Side-chain changes in an antibody Fv against a DUF86 domain-containing protein

The target is a DUF86 domain-containing protein, and the binder is an antibody Fv made of a VH and a VL chain.

Target sequence: MKREFKDYVADIVDAIEKIEEFIQNRDFQDFKKDYKTVFAVIRALEIIGEAVKRIPDAIKTEYRQIPWRKIAGMRDKLIHDYSGVDIKVVWRTVKEDIPSIKPLFKEMLEKIKVE

Starting Fv: VH: QVQLVQSGAEVKKPGASVKVSCKASGYNFLQHKINWMRQAPGQGLEWMGWIATRLVFPKYADKFQGRVTFTLDTSISTAYMELSRLRSDDTAVYYCARKTQVELVIAYWGQGTLVTVSS VL: DVVMTQSPLSLPVTLGQPASISCRSSQSLVDKDGINQLHWYLQKPGQSPQLLIYKASNRFSGVPDRFSGSGSGTDFTLKISRVEAEDVGVYYCMQDLDGTITFGQGTKLEIK

A model of the two together, with the target as the first chain:
């Protein structure tokens, strides 16, 4: 069965909420030492990026305030060729960038009607 | 080391616009938001908003919505704040600022740019 | 809109004596992780603001241990155990809880 674009928007919101759950009550030192959580967060960020890529361009033009291309490429900036994952960039991404985009996707999801 | 270097002082007439630059160095410009504050002479600090440099996504304080625009030139690691329809009460020192990497608290400030609006 | 209210607004202090500045917010500054998003800055004459205390009680790097912060929720205090001449300036509390920023009005500390 082919997935509809509203399923991808819901996947984005779910991944954001899971990231918030994973980092709840953690400071950076806790986060840095908990590599299971770091990997789970990175996976959730990948889900967001993949879901964004699968939303049709026609839909994206109706929500131009969402920085679609930058979000789709967000996970690629987390990895350095020679050093692997930059944990500080992951931390900043989930503490600063994710909260900035969350309300945009929540509003979009609320506007999408059951067809 | 992190540095934020701002453009020089400006004198403007009411109704004009001003564009203040903030050149960043010592870090990856695309990893941190740039915040903008101002301070009228003898007055307190007032937040104007921020721009997420990687997402190129601005947030404006309600007071400035419609008059302020934040832009970037990522090729030269520079953020810009443009304030339009200037009034005399826009006379202030304007600051750009950035958060620390881990604590996520504003700690790096530009030197300030005095904008004087007078007829 | 989070309103930040400082008291006093003017604080003359005898050199070597303690000083205390209060900051009250119109709503709780505790984030979803239980962290108070309240910070203290000093602006010395002619300078940009400098961070003193972050997240209510943590001294920033290089800040003397005579500075301390306390409080939670809506009521916060900055204390200077022994005021020195270099402490002159305007002190601001600041909140950044939900991606917006509000400063208190400032407290001007002077040596009398």
């Amino acid at each position: 069965m082919k997935r509809e674009f509203k399923d991808y928007v819901a996947d984005i919101v779910d991944a954001i909420e899971k990231i918030e759950e994973f980092i709840q009550n953690r400071d950076f030192q806790d986060f840095k030492k908990d590599y299971k959580t770091v990997f789970a967060v990175i996976r959730a960020l990948e889900i967001i990026g993949e879901a964004v890529k699968r939303i049709p361009d026609a839909i994206k033009t109706e929500y131009r305030q969402i920085p679609w291309r930058k979000i789709a490429g967000m996970r690629d900036k987390l990895i350095h060729d020679y050093s692997g994952v930059d944990i500080k960039v992951v931390w900043r991404t989930v503490k600063e960038d994710i909260p900035s985009i969350k309300p945009l996707f929540k509003e979009m999801l609320e506007k999408i009607k059951v067809e | 080391q992190v540095q934020l270097v701002q453009s020089g002082a400006e004198v403007k007439k009411p109704g004009a616009s001003v564009k203040v630059s903030c050149k960043a160095s010592g870090y990856n410009f695309l990893q941190h938001k740039i915040n903008w504050m101002r301070q009228a002479p003898g007055q307190g600090l007032e937040w104007m908003g921020w721009i997420a440099t990687r997402l190129v996504f601005p947030k404006y304080a309600d007071k400035f919505q419609g008059r302020v625009t934040f832009t970037l030139d990522t090729s030269i690691s520079t953020a810009y704040m443009e304030l339009s329809r200037l009034r005399s009460d826009d006379t202030a020192v304007y600051y750009c600022a950035r958060k620390t990497q881990v604590e996520l608290v504003i700690a790096y400030w530009g030197q300030g740019t005095l904008v004087t609006v007078s007829s | 809109d989070v309103v930040m209210t400082q008291s006093p607004l003017s604080l003359p202090v005898t050199l070597g004596q303690p000083a205390s500045i209060s900051c009250r917010s119109s709503q709780s500054l505790v984030d979803k992780d239980g962290i108070n998003q309240l910070h203290w800055y000093l602006q010395k004459p002619g300078q940009s603001p400098q961070l003193l205390i972050y997240k209510a009680s943590n001294r920033f790097s290089g800040v003397p241990d005579r500075f301390s912060g306390s409080g939670s929720g809506t009521d916060f205090t900055l204390k200077i155990s022994r005021v020195e001449a270099e402490d002159v300036g305007v002190y601001y509390c600041m909140q950044d809880l939900d991606g917006t920023i509000t400063f208190g009005q400032g407290t001007k500390l002077e040596i009398k």

The site is mostly helical and mixes charged residues, including Lys70, Lys77, Lys88, Arg92, Lys95, Glu96 and Asp97, with hydrophobic ones such as Phe28, Trp91 and Leu104. Numbering is sequential along each chain. Antibody residues are marked VH or VL, and unmarked residues belong to the target. All structures and binding effects here, however plausible, are computed rather than measured. Each mutant is built on and compared with the best design so far, called the reference.

1. VH Gln101→Asp is predicted to strengthen binding. In CDR-H3, the glutamine rests against Lys88, whereas the aspartate forms a salt bridge with Arg92. That arginine also gains a hydrogen bond from VH Gln31 and packing from VH Leu104, and it no longer lies close to the like charge of VH Arg54. An acid probably suits this basic stretch of helix. The mutant becomes the reference.

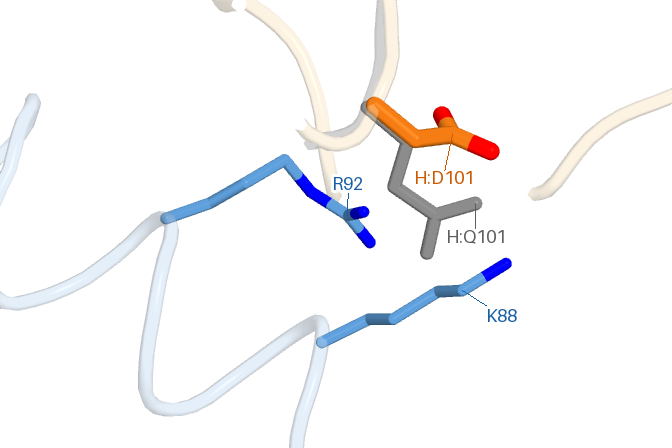
VH Gln101→Asp beside Lys88 and Arg92, with the old side chain in gray, the new one in orange and target residues in blue. In every panel, a dashed line is a polar contact in that particular model; a bond that most other predictions lack is treated as absent in the text.

2. VH Ala52→Arg ranks far worse and is dropped. The CDR-H2 alanine only grazes Asp97, and the mutant cannot be placed reliably on the target. An arginine near an acid may look attractive, but there is perhaps too little room here for so long a side chain.

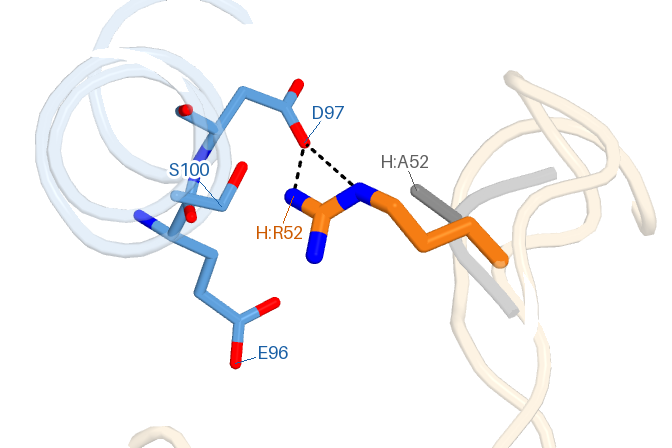
VH Ala52→Arg with target Glu96, Asp97 and Ser100.

3. VH Val102→Phe is expected to hurt binding, so the reference stands. The CDR-H3 valine packs against Phe28 and makes a backbone hydrogen bond with Trp91. Phenylalanine keeps Phe28 and reaches Lys88 but loses that bond. The salt bridges from VH Lys33 to Glu96 and from VL Asp33 to Lys95 also go, suggesting that the ring shifts the fit.

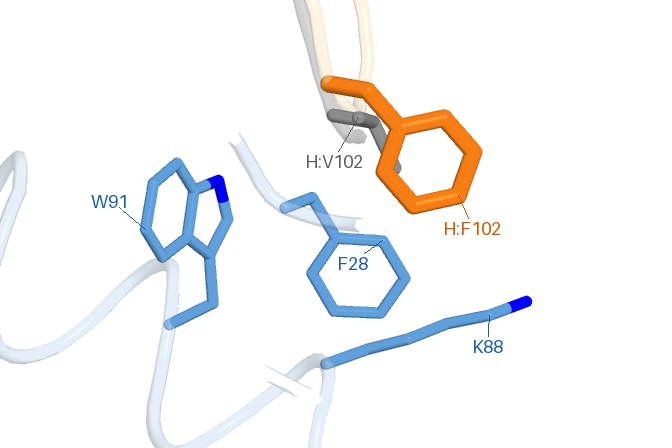
VH Val102→Phe with target Phe28, Lys88 and Trp91.

4. VH Val102→Thr/VH Leu104→Gly/VL Asp33→Gly is predicted to weaken binding greatly and is set aside. In the reference, VH Val102 meets Phe28, and VH Leu104 lies along Arg92, Lys95 and Glu96. VL Asp33, in CDR-L1, pairs with Lys95 and bonds to the backbone of Asn25. The mutant yields no dependable model of the complex. Losing both nonpolar surface and a charge pair is a likely cause, though no single change can be blamed.

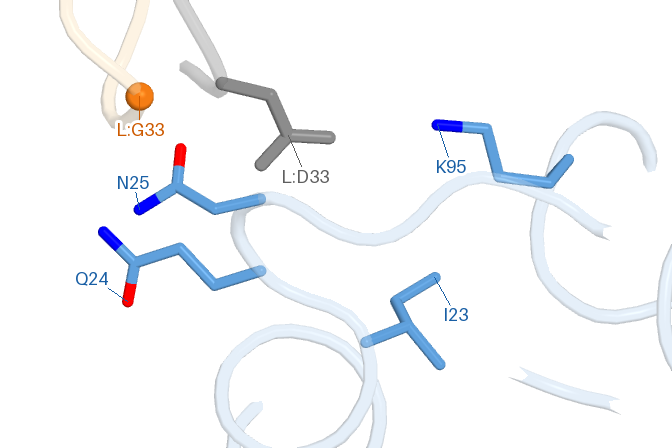
VL Asp33→Gly with target Ile23, Gln24, Asn25 and Lys95.

5. VH Lys33→Ile/VH Leu55→Gln/VL Asp33→Leu ranks far worse than the reference, which stays. The changes remove the charged partners of Glu96 and Lys95 and put a polar amide where leucine lay against Lys70 and Asp97. How the mutant would sit is uncertain, so these losses offer only a plausible joint explanation.

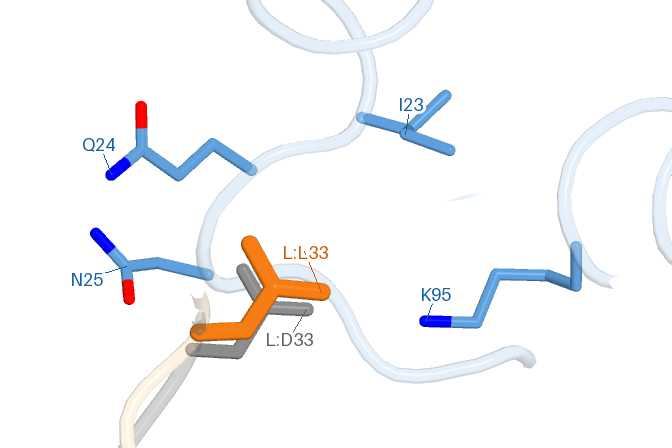
VL Asp33→Leu, laid onto the earlier design's pose, with target Ile23, Gln24, Asn25 and Lys95.

6. VH Val102→Tyr is predicted to weaken binding and is not kept. Like phenylalanine, tyrosine touches Phe28 and Lys88 but gives up the backbone hydrogen bond with Trp91, and VH Lys33 again loses its salt bridge to Glu96. The two results suggest that an aromatic ring is too bulky for the loop to hold its position.

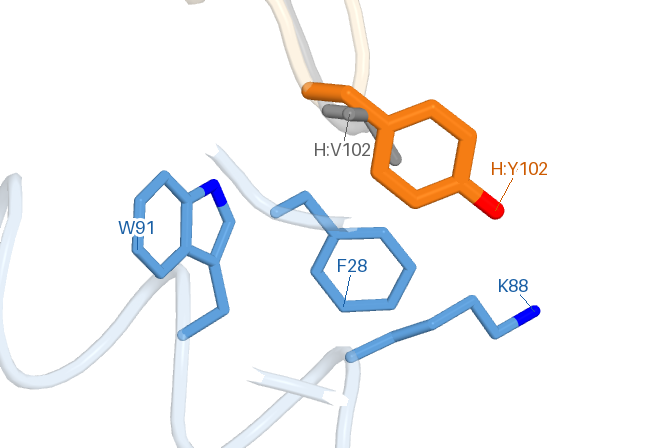
VH Val102→Tyr with target Phe28, Lys88 and Trp91.

7. VH Val56→Asp is expected to help binding greatly, and this mutant becomes the reference. The CDR-H2 valine only brushes Lys70, and the aspartate has no lasting target contact, so direct contacts do not explain the gain. Longer-range attraction to Lys70 may contribute, as may replacing an exposed hydrophobic group. Elsewhere, VH Asp101 adds a backbone hydrogen bond with Arg92 and VH Val102 reaches Lys88, while VH Lys33 loses its salt bridge to Glu96.

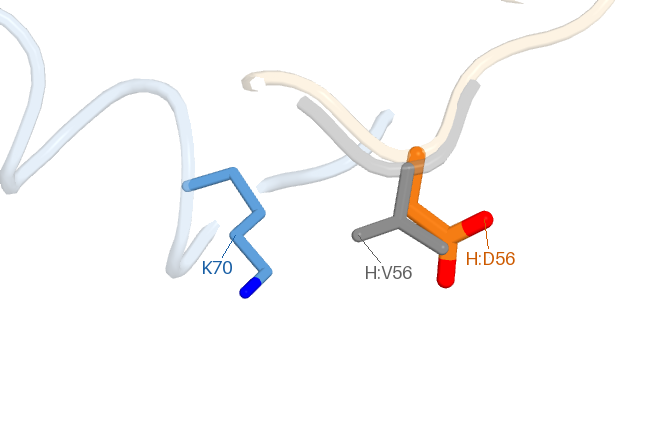
VH Val56→Asp with target Lys70.

8. VH Gln31→Asp/VH Lys33→Asn/VH Arg54→Met ranks better, and all three changes pass into the reference. In CDR-H1, VH Asp31 keeps the packing with Val89 and the backbone bond with Arg92, but loses the glutamine's other bond to Arg92 and sits near the like-charged Asp86. VH Asn33 hydrogen-bonds to Arg92, Glu96 and Asp97, where lysine bonded to Glu96 and Ser100. In CDR-H2, VH Met54 gives up the arginine's polar links to Thr93 and Asp97 and lies against Lys77 and Leu78. Meanwhile, VH Trp50, VH Leu55 and VH Asp56 gain contact with Glu96, Ile71 and Lys70, respectively, and VH Asp101 loses Arg92, leaving it paired with Lys88. Closer CDR-H2 packing and the new hydrogen bonds may outweigh the losses, but the credit cannot be divided.

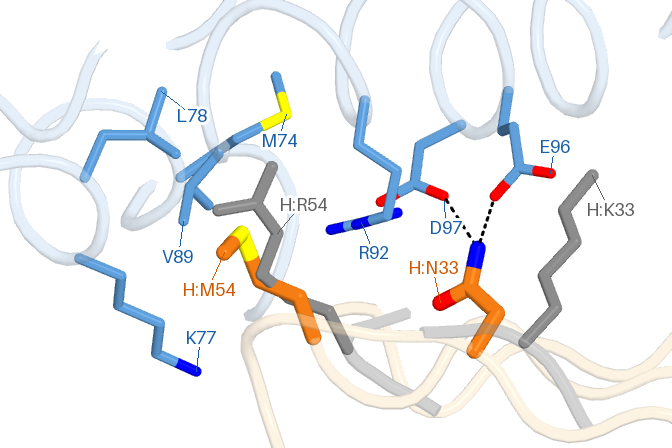
VH Arg54→Met/VH Lys33→Asn with target Met74, Lys77, Leu78, Val89, Arg92, Glu96 and Asp97.

9. With VH Phe57→Pro, binding is predicted to weaken sharply, so the phenylalanine stays. Its ring extends from CDR-H2 over a largely hydrophobic patch formed by Pro67, Ser100, Ile101 and Leu104. No trustworthy bound arrangement emerges for the mutant. Proline probably cannot cover this patch, and it may also distort the loop.

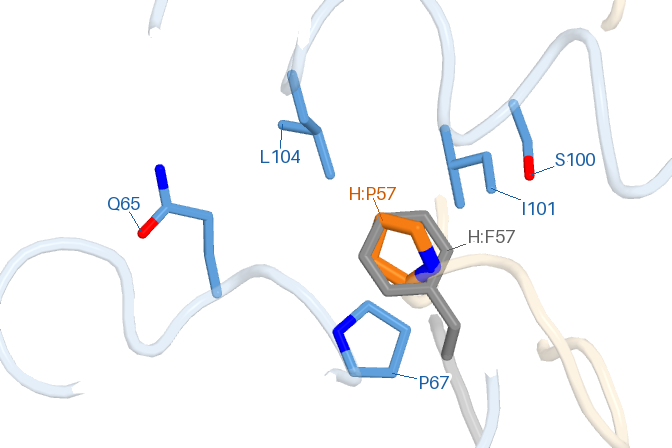
VH Phe57→Pro, laid onto the earlier design's pose, with target Gln65, Pro67, Ser100, Ile101 and Leu104.

10. VH Asp31→Phe/VH Asp101→Ala/VH Val102→Pro ranks worse and is discarded. VH Phe31 retains the contacts with Val89 and Arg92 without placing a charge near Asp86. VH Pro102 keeps Phe28 and the Trp91 bond but leaves Lys88, and VH Ala101 cannot form the salt bridge to that lysine. Releasing Lys88 may be the main cost, although VH Asn33 and VH Trp50 also lose their hold on Glu96.

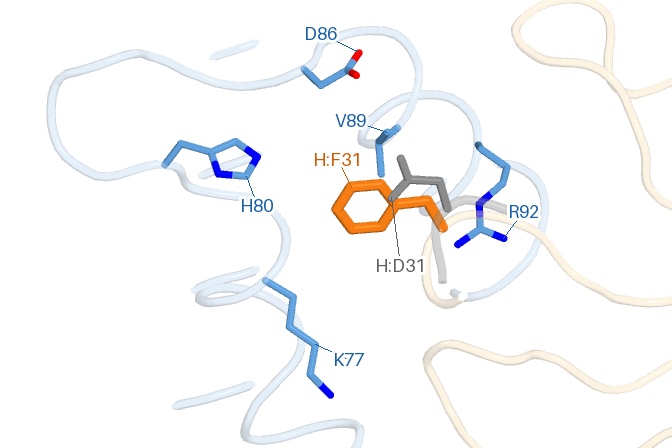
VH Asp31→Phe with target Lys77, His80, Asp86, Val89 and Arg92.

11. VH Asp31→Gly/VH Asp56→Asn/VH Phe57→Gly is expected to hurt binding badly, leaving the reference in place. The mutant has no reliable placement. It lacks the ring over the hydrophobic patch, the negative charge beside Lys70 and the side chain near Val89, and its glycines may loosen both loops. Loss of the ring would fit mutant 9, but that effect is not isolated here.

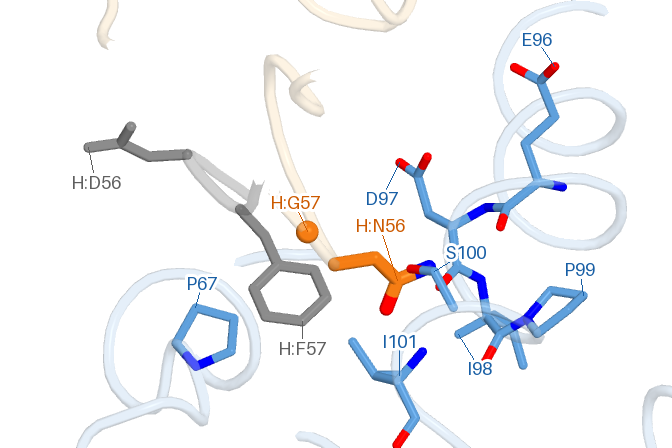
VH Phe57→Gly/VH Asp56→Asn, laid onto the earlier design's pose, with target Pro67 and the stretch from Glu96 to Ile101.

12. VH Phe57→Arg ranks far worse and is not carried forward. The modelled complex is too uncertain to supply new contacts. Arginine is large but charged, so size alone seems insufficient: the surface around Pro67, Ile101 and Leu104 probably needs a side chain that is both broad and hydrophobic.

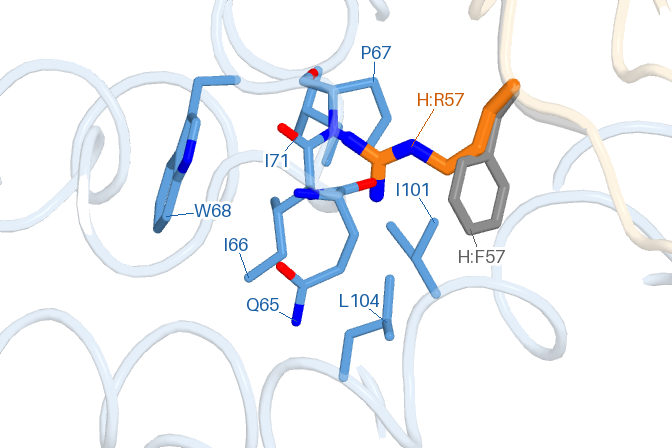
VH Phe57→Arg, laid onto the earlier design's pose, with target residues including Pro67, Trp68, Ile71, Ile101 and Leu104.

13. VH Asn33→Met leaves predicted binding about the same, and the reference keeps asparagine. Methionine trades the hydrogen bonds with Arg92, Glu96 and Asp97 for packing against Glu96. VH Met54 shifts from Lys77 and Leu78 to Met74, and VH Leu104 replaces VH Trp50 against Glu96. The rearranged packing may compensate for the lost bonds.

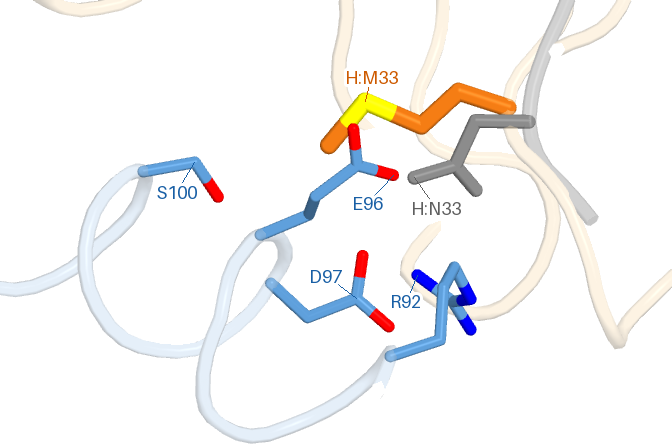
VH Asn33→Met with target Arg92, Glu96, Asp97 and Ser100.

14. VH Asp56→Asn/VH Val102→Leu/VH Leu104→Phe is predicted to weaken binding greatly and is dropped. VH Asn56 loses touch with Lys70, and VH Leu102 keeps Phe28 but neither Lys88 nor the Trp91 bond. VH Phe104 adds Trp91 and Glu96 to the leucine's contacts with Arg92 and Lys95, yet CDR-H1 loses its packing with Val89 and the bond from VH Asn33 to Arg92. Extra bulk in CDR-H3 and the missing charge could both contribute.

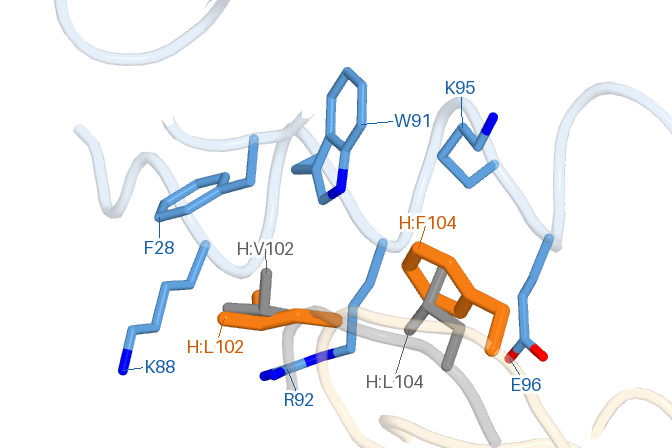
VH Leu104→Phe/VH Val102→Leu with target Phe28, Lys88, Trp91, Arg92, Lys95 and Glu96.

15. VL Asp33→Ser ranks about level with the reference, which is retained. The aspartate bonds to the Asn25 backbone and pairs with Lys95, while serine only skims Asn25 and Arg26. Those polar interactions seem to add little net benefit, perhaps because water competes for them. This cautions against blaming the outcomes of mutants 4 and 5 on that salt bridge alone.

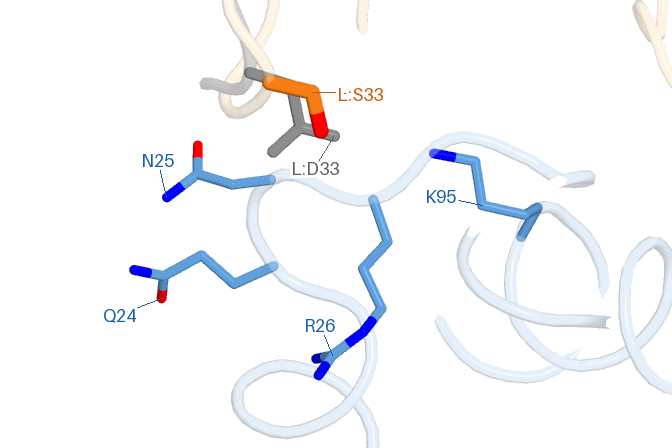
VL Asp33→Ser with target Gln24, Asn25, Arg26 and Lys95.

The best design overall is mutant 8, which carries VH Gln31→Asp/VH Lys33→Asn/VH Arg54→Met/VH Val56→Asp/VH Gln101→Asp and an unchanged VL. It ranks far better than the start, and its interface is predicted with confidence.

Final Fv: VH: QVQLVQSGAEVKKPGASVKVSCKASGYNFLDHNINWMRQAPGQGLEWMGWIATMLDFPKYADKFQGRVTFTLDTSISTAYMELSRLRSDDTAVYYCARKTDVELVIAYWGQGTLVTVSS VL: DVVMTQSPLSLPVTLGQPASISCRSSQSLVDKDGINQLHWYLQKPGQSPQLLIYKASNRFSGVPDRFSGSGSGTDFTLKISRVEAEDVGVYYCMQDLDGTITFGQGTKLEIK

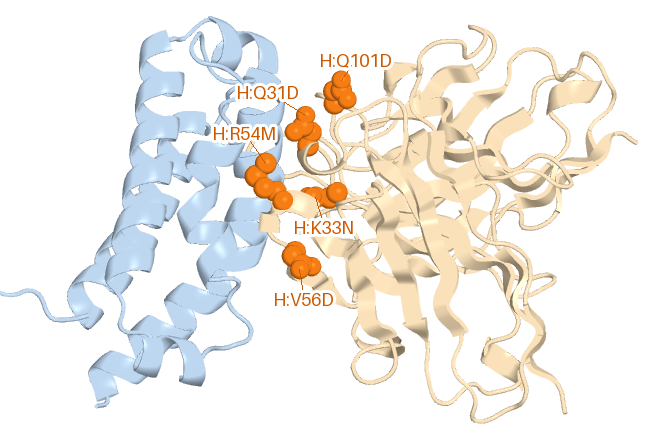
The whole final complex, with the target in pale blue, the Fv in pale orange and side chains that differ from the start as orange spheres.

The predictions favor an interface carried mainly by VH. They call for a broad hydrophobic side chain, VH Phe57, over Pro67, Ile101 and Leu104, and a compact one, VH Val102, that meets Phe28 while preserving the backbone bond with Trp91. They also favor acids near the target's basic residues, with VH Asp56 by Lys70 and VH Asp101 by Lys88 and Arg92, each supported by a single change. VH Met54, VH Leu55 and VH Leu104 supply nonpolar packing, though none is tested alone.

There is more latitude at VH position 33, where asparagine and methionine rank alike, and at VL position 33, where serine can stand in for aspartate. The predictions argue against arginine at VH position 52, aromatic rings at VH position 102, and proline or arginine in place of VH Phe57.